# Minibinder mutations against a Dysgonomonas DUF4398 protein

The target is a DUF4398 domain-containing protein from Dysgonomonas.

Target sequence: MNKQLLCYLLIAGAIVSCKPKEQNNSYEAVVTIVDEAESIVDKYDSAVYLALENKKTDYIKILSKGAVDSTNLKLNDLKNLEIDPPNEDLRTSSINYIQALQKIVIAENTYASINDTTSIETAKKMDENVSKEINQAEQLRYKYRLELKKSMNQ

Starting minibinder sequence: NEAARRLVATIEDFIENTDLTDDEAEWLREGFAEARKYLDMIANGIDVDRAQHELRYAFIQAAFIYLLVQIQVEARQ

Folding the sequences together gives this model.
Amino acid sequence: MNKQLLCYLLIAGAIVSCKPKEQNNSYEAVVTIVDEAESIVDKYDSAVYLALENKKTDYIKILSKGAVDSTNLKLNDLKNLEIDPPNEDLRTSSINYIQALQKIVIAENTYASINDTTSIETAKKMDENVSKEINQAEQLRYKYRLELKKSMNQ
Amino acid sequence: NEAARRLVATIEDFIENTDLTDDEAEWLREGFAEARKYLDMIANGIDVDRAQHELRYAFIQAAFIYLLVQIQVEARQ
């Protein structure tokens, strides 16, 4: 029981992977794709911080394009995945969640546009939009996790 | 977490040693207070998984606020 959770964490990050002994294989492919999309966005967020810290905000435009392109491949993988009909709600929620992660990436890309004429008011609106997209992604992450639990119990 | 602690300390020092507008100072304080809250939660073992997730974004947003204010200060000197 507890080993299955640990195996999922290891599958996400290593060339060395454990084959999970799960009975419902189609949801595992969705989990793998979502984990990969989350990893792409996690790496992007780390790089955005470094760009801000180093005052290289124009770099964020390049980083954002890369993250959007890579997550688009994950969305295509989900759309083309052969999946059992009981797991269609899981596919839908996973697509919606990854799209919400992309909206965070796009919102953070607006940080690249600041300069010495950017007003505090404008910058506050950029931050508010980033916060809005983060909150929407968290709501959709929760819905994805609920659908995953339903699929795992089938 | 060490990078987040350094950023918070850097912003605190910046506020103390820089002639900021009320809006700039308020925004910086709001930004690093959010990051400090999640750092404190992690240190006390409170909701650590959520706090680490939220800290990532609070950390990025604090870095953005700090950079924007630095640009504004430099432009008026």
């Amino acid at each position: 029981m507890n080993k299955q959770l640990l195996c999922y964490l290891l599958i996400a990050g290593a060339i060395v992977s454990c084959k999970p002994k799960e009975q419902n294989n189609s949801y595992e492919a969705v989990v793998t794709i979502v984990d990969e999309a989350e990893s792409i966005v996690d790496k992007y967020d780390s790089a955005v911080y470094l760009a801000l810290e180093n005052k290289k905000t124009d770099y964020i435009k390049i980083l954002s394009k890369g993250a959007v392109d890579s997550t688009n491949l994950k969305l295509n993988d989900l759309k083309n995945l052969e999946i059992d009909p009981p797991n269609e709600d899981l596919r839908t929620s996973s697509i919606n969640y990854i799209q919400a992660l992309q909206k965070i990436v796009i919102a953070e890309n607006t940080y690249a546009s600041i300069n010495d004429t950017t007003s505090i008011e404008t910058a506050k609106k950029m931050d508010e939009n980033v916060s809005k997209e983060i909150n929407q992604a968290e709501q959709l992450r929760y819905k994805y996790r609920l659908e995953l639990k339903k699929s795992m119990n089938q | 977490n060490e990078a987040a602690r350094r950023l918070v300390a850097t912003i605190e020092d910046f506020i103390e040693n820089t002639d900021l507008t009320d809006d700039e100072a308020e925004w910086l304080r709001e930004g690093f207070a959010e990051a400090r809250k999640y750092l404190d939660m992690i240190a006390n073992g409170i909701d650590v998984d959520r706090a680490q997730h939220e800290l990532r974004y609070a950390f990025i947003q604090a870095a953005f606020i700090y950079l924007l204010v630095q640009i504004q200060v430099e432009a008026r000197q």

Every structure and binding effect here is computed rather than measured.

## W27->Q, Q70->E and A75->Y

Problem: What do W27->Q, Q70->E and A75->Y together do to the binder's affinity?

Solution: They lower predicted affinity, so the starting design remains the incumbent, the best so far. Binder Q27 still meets target I120 and hydrogen-bonds to K124, but lacks the tryptophan's contact with A123. Binder E70 gains a salt bridge to target K55 and binder Y75 leans on target D116, while binder L68 and I71 leave target I114. Lost nonpolar contact may outweigh the gains, though no mutation is isolated.

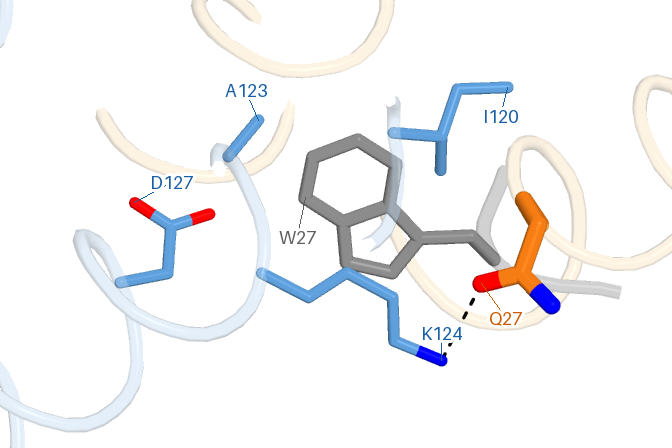
W27->Q beside target I120, A123, K124 and D127, with the old side chain gray, the new one orange and target residues blue. Here and below, any dashes link polar atoms that lie close in one sampled model; only those that persist from model to model count as bonds in the text.

## F59->Y, I60->T and F64->D

Problem: What is the binding consequence of F59->Y, I60->T and F64->D?

Solution: Greatly reduced predicted binding, and the incumbent stays. In its third helix, F59 rests against target Y49, I60 against target D45, and F64 among target L52, Y111, I114, A123 and D127. The candidate cannot be placed reliably, so its contacts are unknown. An aspartate in largely nonpolar surroundings, near another acid, is plausibly costly, but the other mutations may contribute.

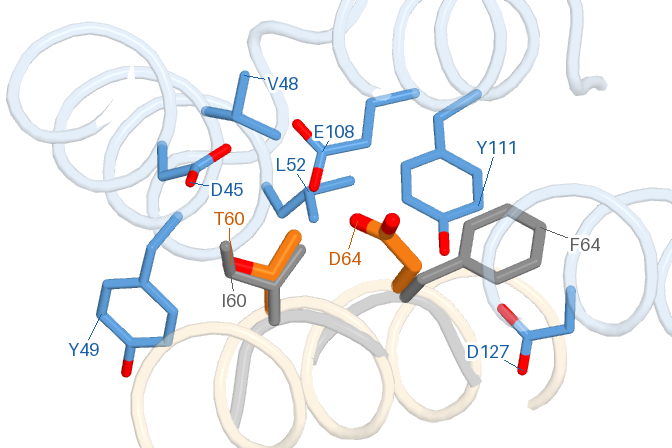
F64->D and I60->T laid onto the earlier design's pose, near target D45, L52, Y111 and D127.

## E54->R

Problem: In which direction, if any, does E54->R move binding?

Solution: Upward: predicted binding improves, and this candidate becomes the incumbent. Binder E54 has no lasting partner, whereas R54 lies along target I134, hydrogen-bonds to N135 and forms a salt bridge with E138. Binder R50 also pairs with target E138, which loses its hydrogen bond to binder H53. Reversing the charge probably suits this acidic spot.

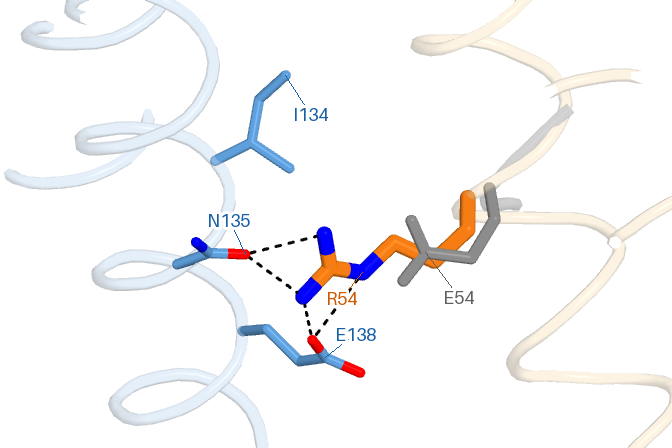
E54->R with target I134, N135 and E138.

## E24->F, A63->W and L67->Q

Problem: What happens to affinity when E24->F, A63->W and L67->Q enter the binder?

Solution: Predicted affinity falls, and none is kept. Binder F24 makes fuller contact with target I120. Binder W63 hydrogen-bonds to target Y49 and reaches E53, but gives up L52. Binder Q67 bonds to the backbone of target L52 while losing the leucine's contacts with target K55 and I114. Bulk or polarity around target L52 may be unwelcome, but the effects cannot be separated.

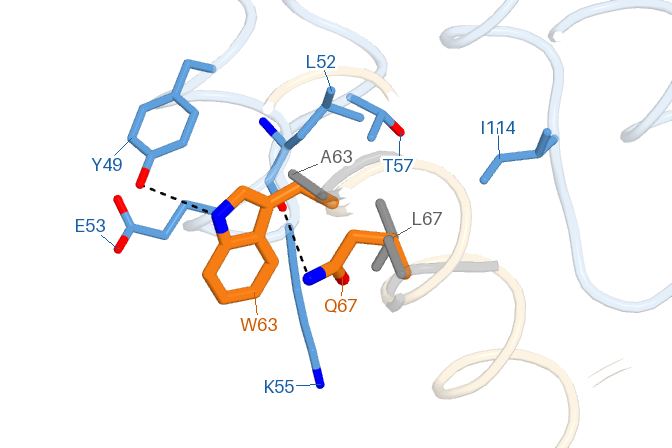
L67->Q and A63->W near target Y49, L52, E53, K55 and I114.

## H53->W

Problem: For binding, is H53->W an upgrade or a downgrade?

Solution: A predicted upgrade, which joins R54 in the incumbent. Binder H53 only grazes target R141, while W53 spreads across I134, A137, E138 and R141 on a target helix. The broad indole ring probably helps by covering nonpolar side chains and the carbon stems of charged ones.

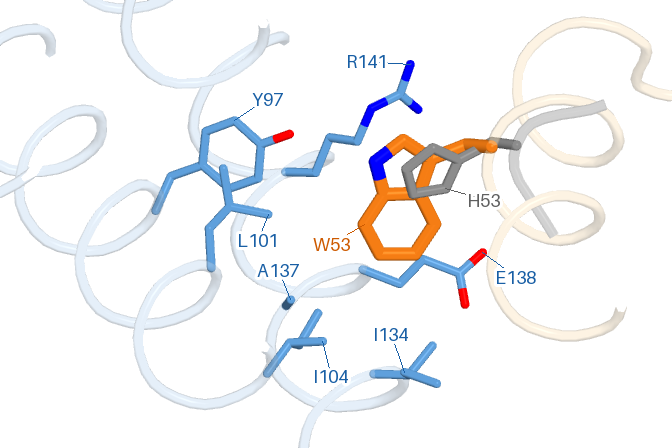
H53->W with target residues including I134, A137, E138 and R141.

## I60->R

Problem: Does the I60->R candidate bind less or more avidly than the incumbent?

Solution: Less avidly, by prediction, so I60 stays. The isoleucine sits against target D45; the arginine also reaches target V48 and forms salt bridges with D45 and E108. However, binder Y57 loses its hydrogen bond and packing with target D45, and binder R54 leaves target I134. The new bridges may not repay that disruption and the cost of burying a charge.

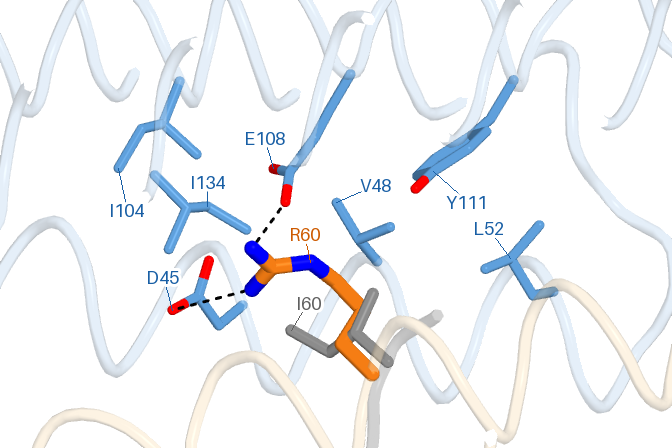
I60->R among target D45, V48, E108 and their neighbours.

## L68->Y

Problem: What does L68->Y do to affinity?

Solution: Nothing meaningful; predicted affinity holds steady and the incumbent stands. Binder L68 contacts target T118 and A123. The tyrosine adds target I114 and I120 and hydrogen-bonds to the backbone of T118 and I120. Losses elsewhere, including the salt bridge from binder D23 to target K124, may offset this.

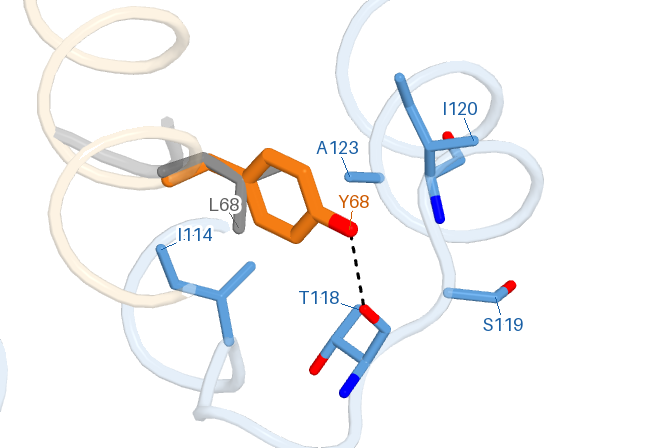
L68->Y beside target I114, T118, I120 and A123.

## R56->K, F59->H and L68->Y

Problem: How would you summarise the binding consequence of R56->K, F59->H and L68->Y?

Solution: Enhanced predicted binding, and all three enter the incumbent. Binder K56 keeps the arginine's salt bridge to target D42 and adds one to D45. Binder H59 stays against target Y49 and gains a hydrogen bond that phenylalanine cannot make. Binder Y68 again bonds to the target backbone at T118 and I120. Since L68->Y alone is neutral, the benefit probably needs one or both of its companions.

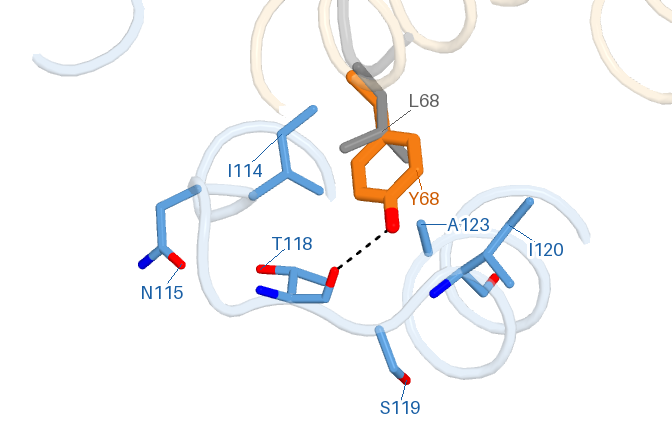
L68->Y with target I114, N115, T118, I120 and A123.

## R29->E

Problem: Which way, if any, does binding shift with R29->E?

Solution: No shift is predicted, and R29 is retained. Neither side chain at this position in the binder's second helix engages the target consistently, which probably explains why the charge matters little.

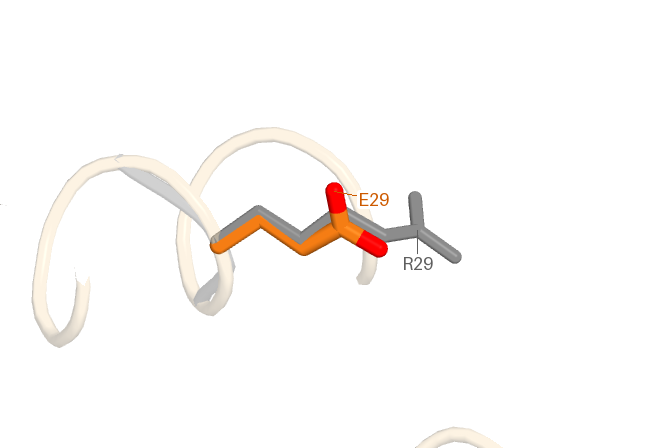
R29->E, with no target residue near enough to draw.

## D23->N

Problem: What happens to affinity when D23->N is introduced?

Solution: Predicted affinity holds steady, leaving the incumbent in place. Binder D23 touches target I120 and pairs with K124, but lies near the like-charged target E121. Asparagine removes that repulsion and trades the salt bridge for a hydrogen bond, changes that may cancel.

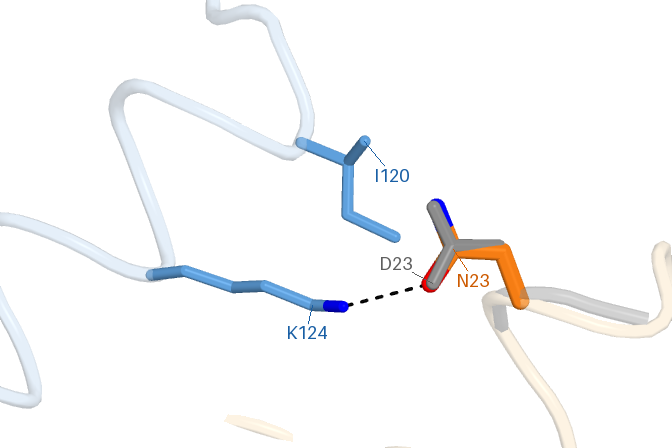
D23->N beside target I120 and K124.

## L67->W

Problem: Is L67->W an upgrade or a downgrade for binding?

Solution: Neither; it is a predicted sideways move and is not adopted. Binder L67 rests on target K55, while W67 also covers target L52, T57 and I114. The contacts do not explain why the wider footprint brings no gain.

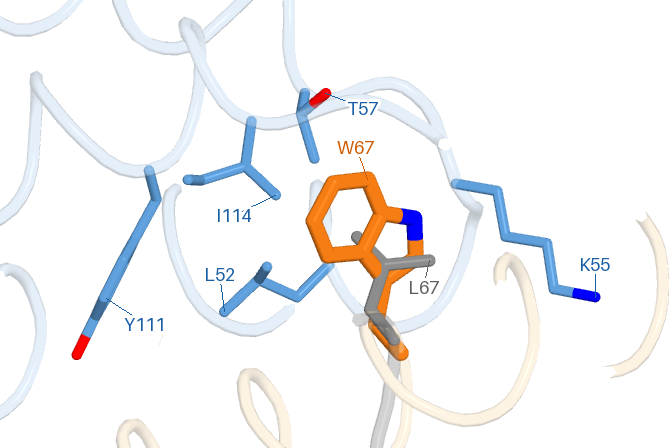
L67->W against target L52, K55, T57 and I114.

## H59->Q

Problem: Would you expect the H59->Q candidate to bind less or more avidly than the incumbent?

Solution: Equally avidly, as modelled, so H59 remains. Glutamine keeps the contact with target Y49 but drops the hydrogen bond, suggesting that this bond contributes little.

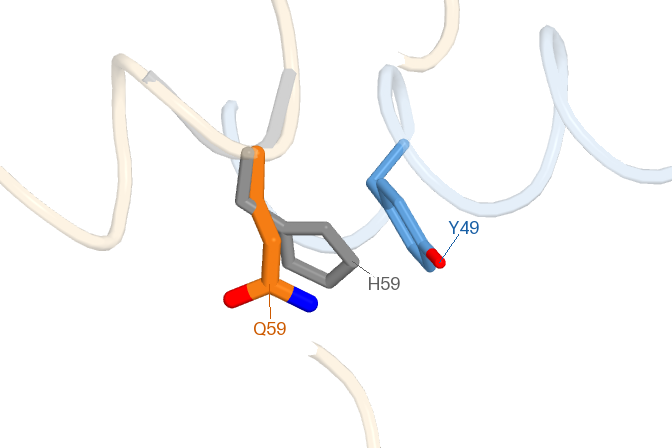
H59->Q next to target Y49.

## F64->G

Problem: What does F64->G do to the binder's affinity?

Solution: Nothing meaningful in the prediction, and F64 stays. The incumbent's ring contacts target V48, L52, E108, Y111 and A112, whereas glycine merely brushes L52, Y111 and I114. Binder I60 picks up target Y111, but the contacts do not fully explain why so large a loss is tolerated. The result suggests that losing the ring does not alone account for the earlier setback involving F64->D.

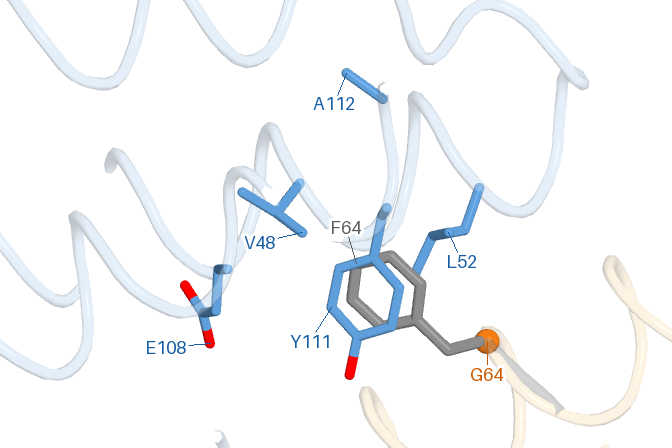
F64->G among target V48, L52, E108, Y111 and A112.

## Q61->A, L67->S and Y68->L

Problem: What consequence do Q61->A, L67->S and Y68->L have for binding?

Solution: Reduced predicted binding, so the incumbent holds. Alanine removes binder Q61's hydrogen bonds to target D127 and S131 and its contact with V130. Binder S67 scarcely reaches target K55, and binder L68 keeps the tyrosine's packing without its bonds to the target backbone. Losing the Q61 network is a plausible cause, but it is never tested alone.

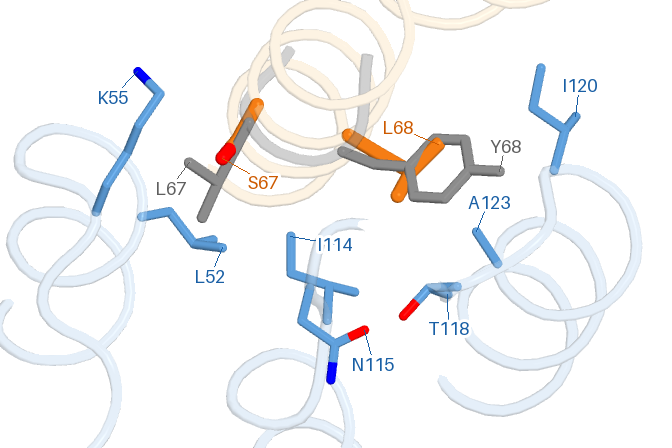
Y68->L and L67->S near target L52, K55, I114, T118 and I120.

## R6->K, D23->E and L67->R

Problem: In which direction, if any, do R6->K, D23->E and L67->R take binding?

Solution: Predicted binding moves neither way, and none is carried forward. Binder position 6 has no stable target contact before or after, and binder E23 reproduces the aspartate's interactions. Binder R67 adds contact with target L52 but puts positive charge near target K55, possibly an even trade.

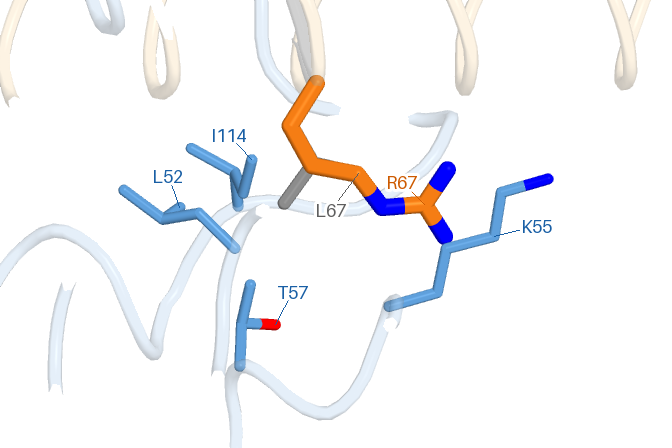
L67->R beside target L52, K55, T57 and I114.

## F64->Y

Problem: What happens to affinity with F64->Y?

Solution: Computed affinity stays level, and the incumbent is unchanged. The tyrosine keeps target L52 and Y111, exchanges V48, E108 and A112 for I114, A123 and D127, and hydrogen-bonds to the backbone of A123. As with glycine, this binder position appears to accept quite different contacts.

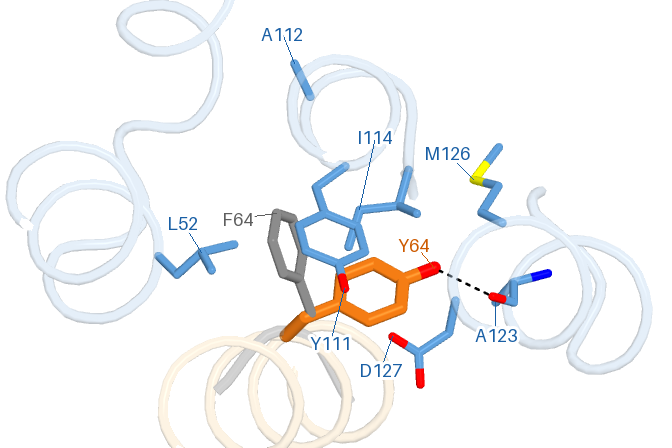
F64->Y with target L52, Y111, I114, A123 and D127.

## D49->L

Problem: Does D49->L count as a binding upgrade or downgrade?

Solution: Neither, by prediction, and D49 is kept. Leucine gives up the aspartate's salt bridges to target R141 and R145 and finds no regular partner. Those bridges may be worth little because water competes for the charges.

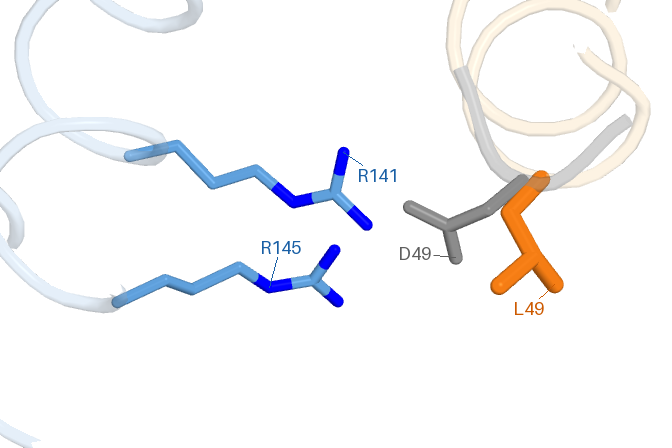
D49->L near target R141 and R145.

## W27->F, F32->I and R36->E

Problem: With W27->F, F32->I and R36->E, does the candidate bind less or more avidly than the incumbent?

Solution: Equally avidly in the prediction, so the incumbent stays. Binder F27 preserves the tryptophan's contacts with target I120, A123, K124 and D127, suggesting that a smaller ring suffices. Binder positions 32 and 36 remain without settled contacts. Binder D23 loses its hold on target I120 and K124, but also its unfavorable approach to E121.

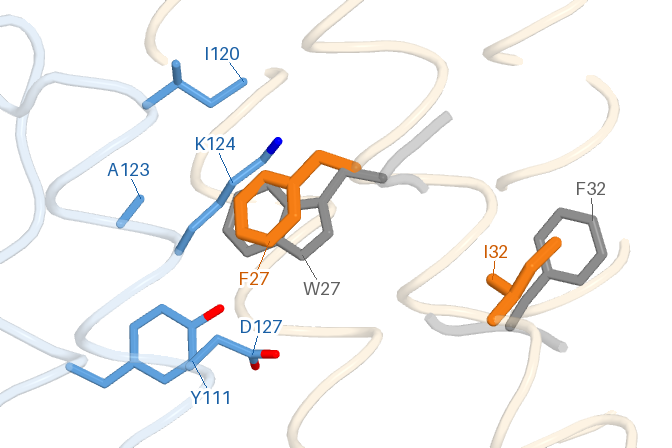
W27->F and F32->I with target Y111, I120, A123, K124 and D127.

## What the target wants from a binder

The best design overall carries H53->W, E54->R, R56->K, F59->H and L68->Y, and is predicted to bind far better than the start.

Its sequence: NEAARRLVATIEDFIENTDLTDDEAEWLREGFAEARKYLDMIANGIDVDRAQWRLKYAHIQAAFIYLYVQIQVEARQ

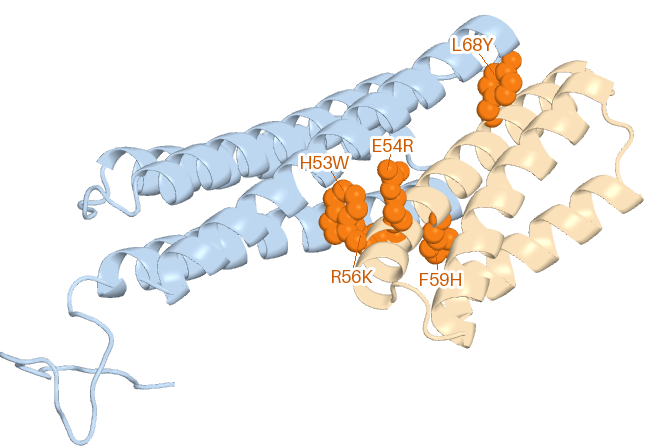
The whole final complex, with the target pale blue, the binder pale orange and side chains that differ from the start as orange spheres.

The binder's third helix carries most of the modelled interface. The predictions most clearly favor a broad aromatic at binder position 53, covering target I134, A137, E138 and R141, and a long positive side chain at binder 54, beside target E138. Each helps as a single mutation. Binder K56, H59 and Y68 are favored as a group, respectively facing target D42 and D45, target Y49, and the target loop around T118.

The predictions also favor keeping isoleucine at binder 60, with binder Y57 bonded to target D45. Less certainly, because the evidence comes from combined mutations, they favor an aromatic at binder 27, a hydrogen-bonding glutamine at 61 and a small residue at 63. Binder positions 23, 29, 49, 59, 64 and 67 each tolerate some substitution without gain.

They disfavor arginine at binder 60 and, most strongly, the combination of Y59, T60 and D64. Additional salt bridges or a wider footprint do not by themselves ensure better predicted binding, particularly when neighbouring contacts are lost.